Student: A tryptophan, the only one in the target, sits in a loop at this site. The target is a small ubiquitin-related modifier 1-like protein from Pentapetalae plants, with this sequence: MSASGERGNQEEEKPVANQGLYIELNVNDQWGNKVYFKMKRTGQLGTLLNAYCDRQSVDIKTIVFLFDGRLLRAHLTPDELDMKDGDAIDAMLQQIGGGFQFL

The starting design is a 94-residue minibinder: DLEIRGGGGPNSPYNRARRYALFAIEEARRENPAYYRELLRLMLAVLREKEREDRAMERAPFEEYDEIAERFDRRFERLLERFERIEERYERAQ

In silico complex, binder last:
């Protein structure tokens, strides 16, 4: 019984959201900036990843997305990954040309 | 069906303050310990405000996230202005 997650690892759920149909997720970049999403639990995560890249004006090919430290496959759904409200997807910028890369 | 809230882009006040401080801190660490300590103190203030924003988002309904982000953006702008003023002071005092 370990309730150690402070980053929205509230495995009990947020109390008021769309129970069972929708899930609240965030994408957290390596600098702590978060973009928040609400989507259907059965929707493909690729939709979220593309929307993230469009909003941040970045090329999706330059970003590695992780969930629980593993590469996130775009065709999977939150249900298939057993995601919970408040779960975070980590966005890591691939270093392509060396040096600082502006996001 | 996909709703999006919050999150500044690469040019958000938070990201600008963070990048500005990191570049200045690295140079100041080698050459100006007093300047370095002031910059570090402000960087810690930026990080504390980011944590406060995260907690505010956690406690609020999803629909309020953009308003919360805008409120904290104004706080980050003020911190960025303080970084700029400190840098100007130390540049003149070389």
């Amino acid at each position: 019984m370990s309730a150690s997650g402070e980053r929205g690892n509230q495995e009990e759920e947020k109390p008021v959201a769309n129970q069972g149909l929708y899930i609240e997720l965030n994408v957290n970049d390596q600098w702590g900036n978060k973009v928040y999403f609400k989507m259907k639990r059965t929707g493909q995560l690729g939709t979220l990843l593309n929307a993230y890249c469009d909003r941040q004006s970045v090329d999706i090919k330059t970003i590695v997305f992780l969930f629980d430290g593993r590469l996130l496959r775009a065709h999977l759904t939150p249900d298939e990954l057993d995601m919970k409200d408040g779960d975070a997807i980590d966005a890591m910028l691939q270093q392509i040309g060396g040096g600082f890369q502006f996001l | 069906d996909l709703e999006i809230r919050g999150g500044g882009g690469p040019n958000s006040p938070y990201n600008r303050a963070r990048r500005y401080a990191l570049f200045a801190i690295e140079e100041a660490r080698r050459e100006n310990p007093a300047y370095y300590r002031e910059l570090l103190r402000l960087m810690l203030a930026v990080l504390r405000e980011k944590e406060r924003e995260d907690r505010a988002m956690e406690r609020a309904p999803f629909e309020e996230y953009d308003e919360i982000a805008e409120r904290f953006d104004r706080r980050f702008e003020r911190l960025l202005e303080r970084f700029e003023r400190i840098e100007e002071r130390y540049e003149r005092a070389q």

How do they meet?

Tutor: Every structure and outcome here is a computer prediction of the interface, not something measured in a lab. That tryptophan, target W31, touches the binder's first helix. Binder residues E3, R5 and G7 make backbone hydrogen bonds with target K38, Y36 and K34, extending the target's sheet. The binder's second and third helices also reach Y36. Each replacement is made in the binder and judged against the incumbent, the best design so far.

Student: What does G to P at position 8 do?

Tutor: It is predicted to weaken binding. In the loop after the binder's strand, G8 hydrogen-bonds through its backbone to target N33 and Q56. Proline keeps the Q56 bond but only rests against N33. Its rigid ring and missing amide hydrogen may suit this loop poorly, and new bonds from binder N15 and K50 to target N33 and G32 do not compensate.

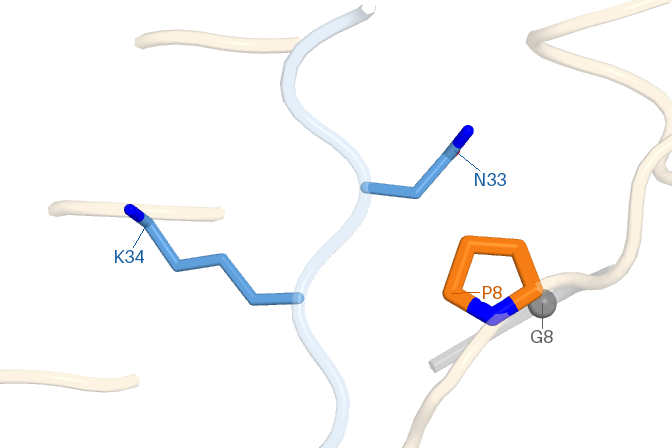
G to P at position 8 beside target N33 and K34, with the old side chain gray, the new one orange and target residues blue. Only one of the repeated predictions is pictured each time, with dashes for its possible hydrogen bonds; the text counts only contacts that most of the models share.

Student: And A to V at position 17, in the first helix?

Tutor: That is predicted to strengthen binding greatly, and it becomes the incumbent. Neither residue steadily touches the target, and the design even loses binder D1's salt bridge to target K40 and binder R19's contact with target F102. The contacts don't explain the gain. Valine might improve the binder's own packing, but that is a guess.

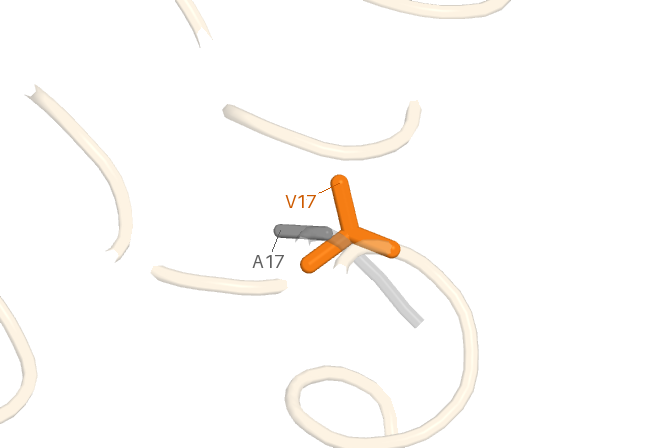
A to V at position 17, with no target residue near enough to draw.

Student: What about R to Y at position 5?

Tutor: Predicted binding is much weaker, and the complex has no reliable arrangement. Binder R5 pairs with target Y36 through its backbone, which tyrosine could also do. So the side chain seems to matter, perhaps for its charge or flexibility, though the contacts don't show how.

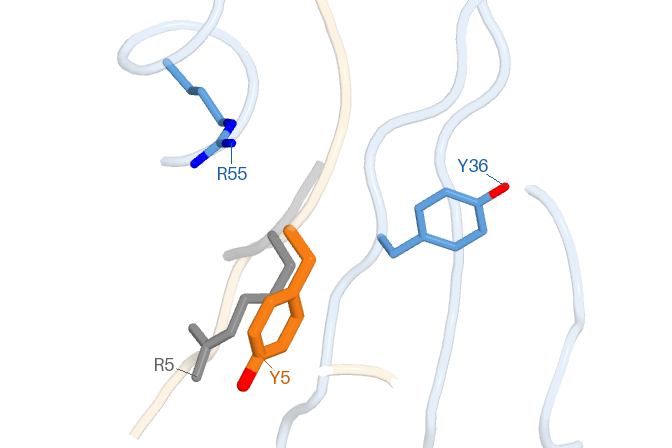
R to Y at position 5, with target Y36 and R55.

Student: How does F to D at position 62 fare?

Tutor: Expect far weaker binding, with no dependable placement of the binder. From the third helix, binder F62 lies against target E24, Y36, F37 and K38. Aspartate probably covers too little of that surface, and brings a negative charge near E24.

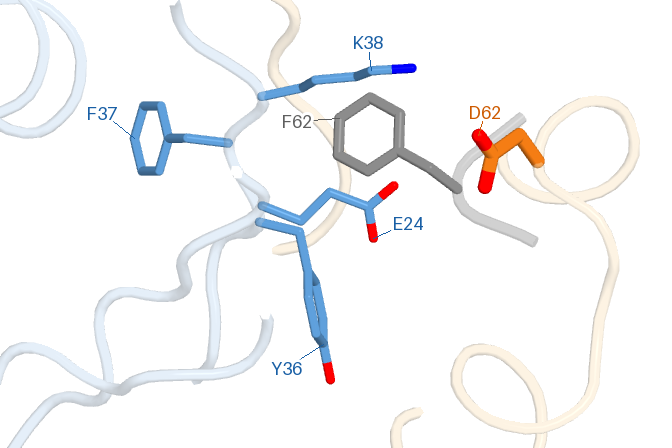
F to D at position 62, with target E24, Y36, F37 and K38.

Student: And F to Q at position 62?

Tutor: This too is predicted to weaken binding sharply, leaving the docking uncertain. Glutamine is neutral, so charge repulsion cannot explain both results. The loss of a broad, nonpolar ring is the likelier common cause.

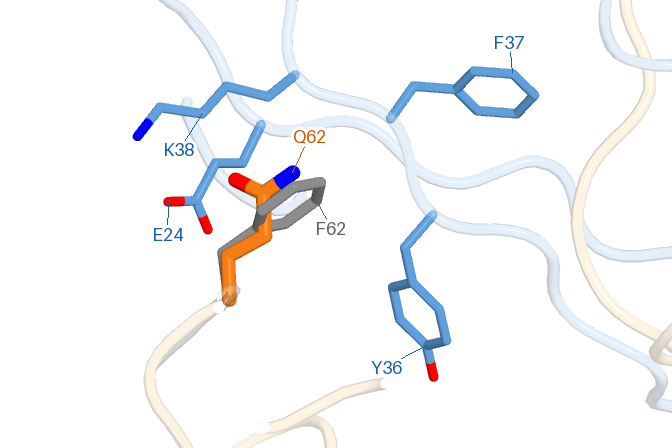
F to Q at position 62, laid onto the earlier design's pose, with target E24, Y36, F37 and K38.

Student: Suppose a design combines R to I at position 5, R to Y at position 18 and M to V at position 57.

Tutor: Modelled binding drops steeply, and no trustworthy complex emerges. In the incumbent, R5 pairs with target Y36, R18 leans on target W31, and M57 touches Y36. With all three changed, none can be singled out.

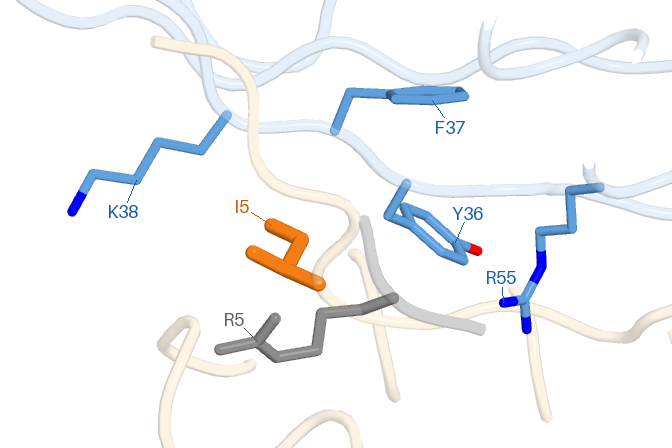
R to I at position 5, with target Y36, F37, K38 and R55.

Student: What of R to W at position 5, Y to N at position 14 and M to L at position 57?

Tutor: Together they are predicted to weaken binding greatly, and the binder's position becomes unclear. Binder Y14 hydrogen-bonds to the backbone of target W31, which the shorter asparagine may not reach. But the other two replacements alter residues that meet target Y36, so the cause stays open.

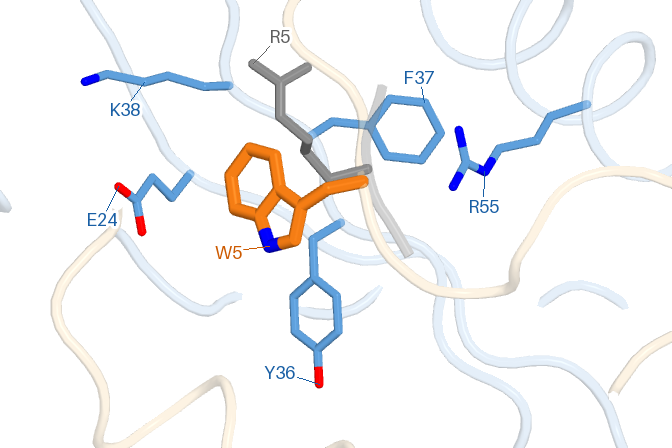
R to W at position 5, with target E24, Y36, F37, K38 and R55.

Student: Next is D to V at position 1, P to Y at position 10 and F to R at position 62.

Tutor: The prediction is much weaker binding, without a credible docked structure. Binder D1 only grazes the target around K40, and binder P10 just brushes target Q56. Losing the F62 ring is the natural suspect, given the single replacements there, though this design does not isolate it.

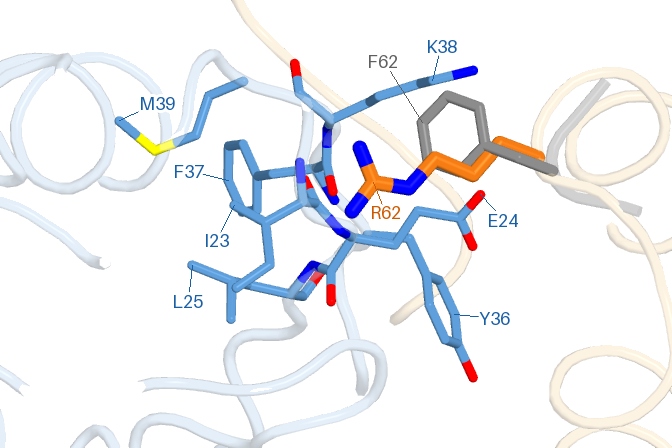
F to R at position 62, laid onto the earlier design's pose, with target residues including E24, Y36, F37 and K38.

Student: What happens with I to V at position 4?

Tutor: Predicted binding is essentially unchanged, so the incumbent stays. Like isoleucine, valine fits against target F37 and R55, although binder G8 loses its bond to target N33. Both side chains are branched, nonpolar and comfortable in a strand, which probably explains the tolerance.

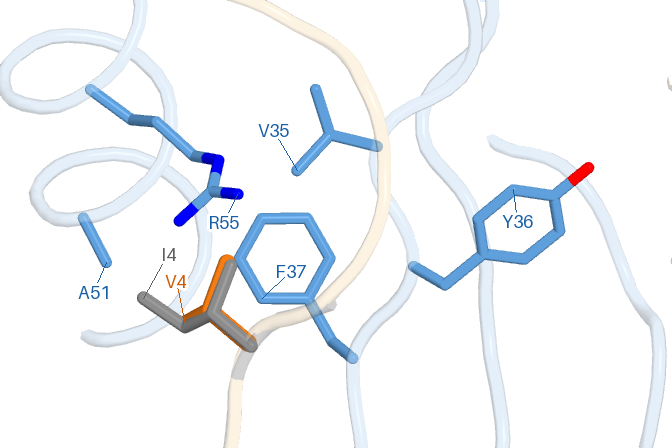
I to V at position 4, with target V35, Y36, F37, A51 and R55.

Student: And E to Q at position 63, in the third helix?

Tutor: It is predicted to strengthen binding, and this design takes over as incumbent. Binder E63 forms a salt bridge with target K38, whereas glutamine makes no steady contact. Elsewhere, binder D54 now lies against target K34, and G8's bond to target N33 drops out. An exposed salt bridge can be worth little, since water competes for both charges, but the contacts give no clear reason for a gain.

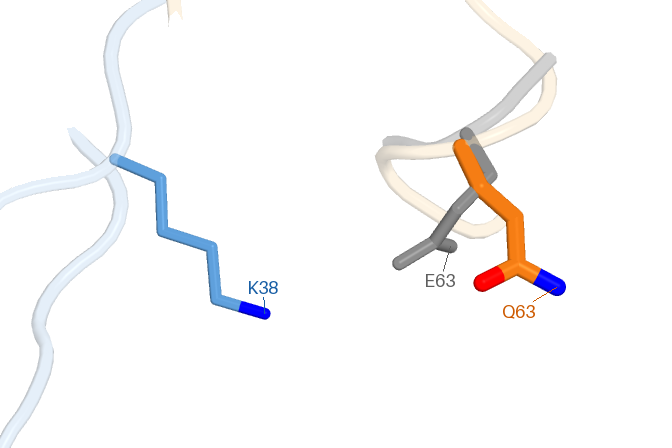
E to Q at position 63, with target K38.

Student: How about G to S at position 6?

Tutor: Binding is expected to weaken considerably. Serine keeps the glycine's backbone bond to target R55 and adds contact with target Y36, but binder G8 loses its bond to target Q56. Even a small side chain may shift this loop, as glycine allows backbone angles that other residues resist.

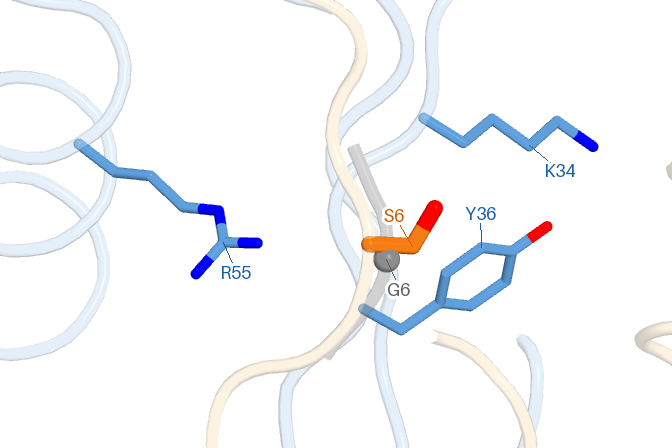
G to S at position 6, with target K34, Y36 and R55.

Student: And its neighbor, G to E at position 7?

Tutor: A large loss of binding is predicted. The backbone pairing with target K34 survives, and a backbone bond to target R55 appears, yet binder G8 again lets go of target Q56. The loop's overall shape seems to matter more than an added bond.

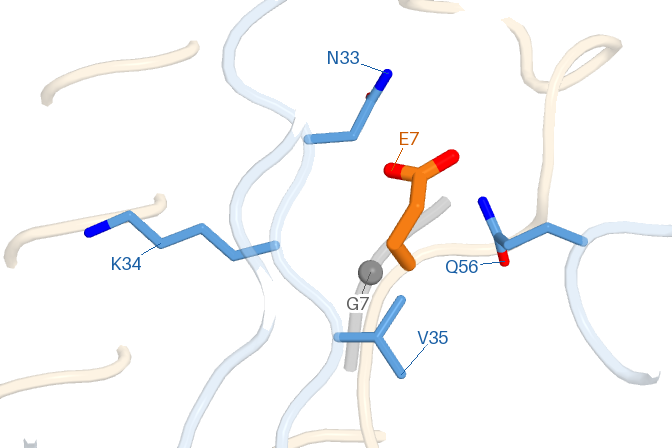
G to E at position 7, with target N33, K34, V35 and Q56.

Student: What does E to P at position 3 do?

Tutor: It is predicted to weaken binding severely, with no well-defined complex. Binder E3 lies against target K38 and pairs with it backbone to backbone. Proline has no amide hydrogen to donate, so it probably breaks that pairing.

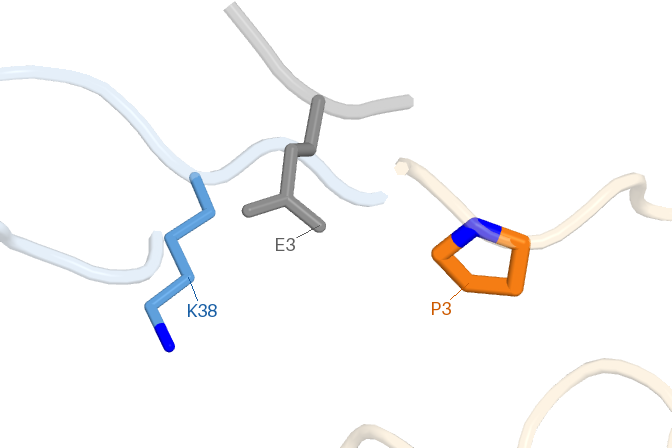
E to P at position 3, laid onto the earlier design's pose, with target K38.

Student: And I to P at position 4?

Tutor: Computed binding falls heavily, and the binder cannot be placed with confidence. Binder I4 sits against target F37 and R55, between two residues that pair with the target's strand. Since valine is tolerated here, the likely trouble is proline distorting the backbone.

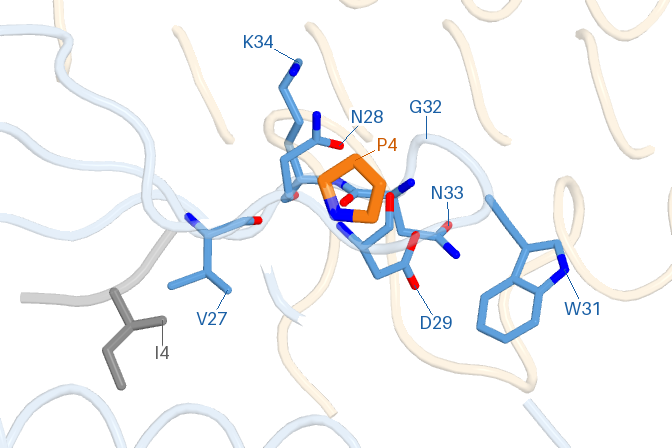
I to P at position 4, laid onto the earlier design's pose, with target residues including W31, G32, N33 and K34.

Student: Consider D to N at position 54, M to A at position 57 and Y to R at position 65.

Tutor: The combination is predicted to strengthen binding and becomes the incumbent. Binder N54 keeps the contact with target K34 and adds a hydrogen bond to target G32's backbone, something its amide can donate and aspartate cannot. Binder A57 and R65 both still touch target Y36, and R65 adds a salt bridge with target E24. Binder P10, R18 and L22 gain contacts with target S57, L103 and W31 respectively, while binder N15 loses its bond to target N33. The new polar pairings plausibly help, but no single replacement can take the credit.

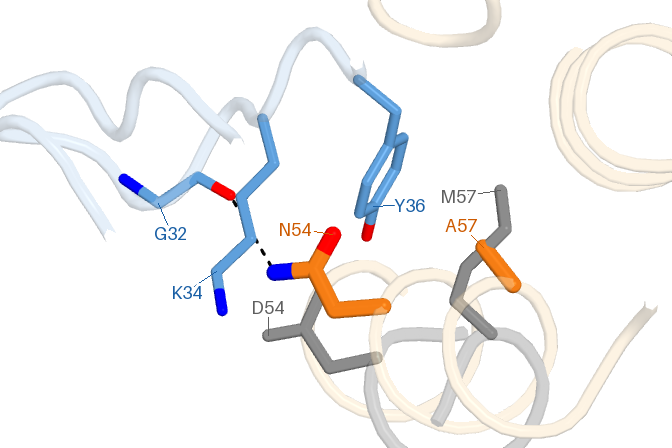
D to N at position 54 and M to A at position 57, with target G32, K34 and Y36.

Student: What about E to V at position 3, R to W at position 5 and A to E at position 57?

Tutor: These are predicted to weaken binding a great deal. The strand pairing holds and binder E57 hydrogen-bonds to target Y36, but V3 lacks glutamate's side-chain contact with target K38. Binder W5 spreads over target Y36, F37 and K38, exactly the contacts that binder F62 loses. The tryptophan may be crowding it out, though the replacements are not separated.

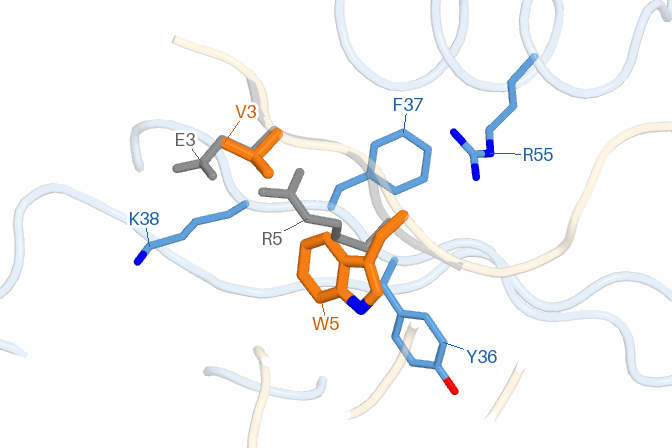
R to W at position 5 and E to V at position 3, with target Y36, F37, K38 and R55.

Student: And G to S at position 6, G to E at position 8 and A to M at position 57?

Tutor: Far weaker binding is expected, and the model settles on no convincing complex. The incumbent's G6 and G8 bond to target R55, N33 and Q56, while its A57 touches target Y36. Serine at position 6 is costly alone and may suffice, but the others could contribute.

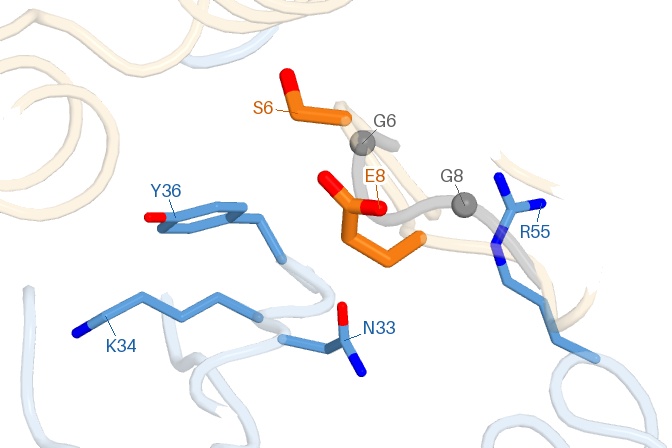
G to E at position 8 and G to S at position 6, with target N33, K34, Y36 and R55.

Student: What of D to N at position 1, R to W at position 5 and R to L at position 65?

Tutor: Predicted binding weakens markedly. Binder N1, like the aspartate, hardly meets the target. Binder W5 keeps the strand pairing and adds packing against target Y36 and K38, while L65 still touches Y36 but gives up the salt bridge to target E24. Binder P10, R18 and L22 also lose contacts with target Q56, L103 and W31. Either lost arginine could matter.

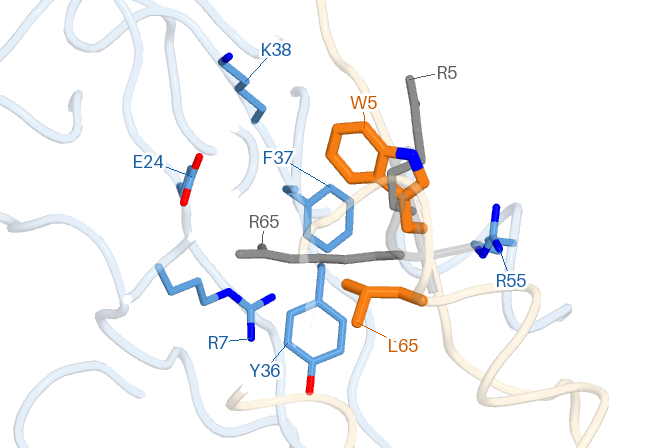
R to W at position 5 and R to L at position 65, with target residues including E24, Y36, K38 and R55.

Student: So which design is best overall?

Tutor: The one carrying V17, N54, A57, Q63 and R65. It is predicted to bind far more strongly than the start, with a confidently modelled interface: DLEIRGGGGPNSPYNRVRRYALFAIEEARRENPAYYRELLRLMLAVLREKERENRAAERAPFQERDEIAERFDRRFERLLERFERIEERYERAQ

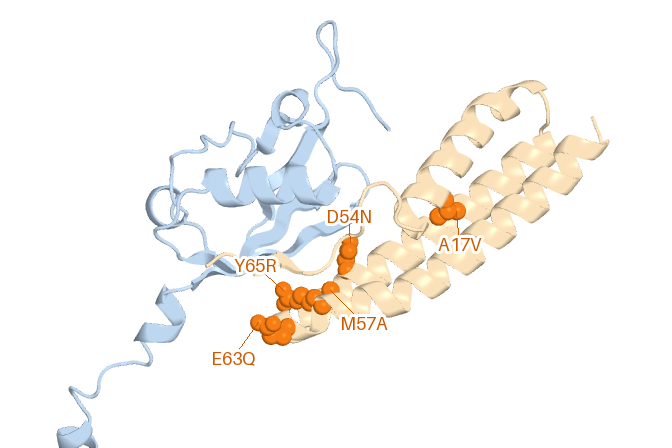
The whole final complex, with the target pale blue, the binder pale orange and side chains that differ from the start as orange spheres.

Student: What does this target want from a binder?

Tutor: The predictions favor a short strand paired with target Y36 and K38, with a branched nonpolar residue at binder position 4 against target F37 and R55. They favor keeping R5, then glycines at positions 6 to 8, whose backbones meet target R55, K34, N33 and Q56. Position 62 appears to need a broad nonpolar side chain such as phenylalanine over target E24 and Y36 to K38, while binder Y14, R18 and L22 gather around target W31.

Valine at position 17 and glutamine at 63 are favored without steady target contact. N54, A57 and R65 are favored as a set, offering a hydrogen bond donor to target G32, a small side chain by Y36 and a positive charge for E24. The predictions argue against proline in the strand, side chains in the glycine loop, aromatic rings at position 5 and polar residues at 62, even where a replacement adds contacts.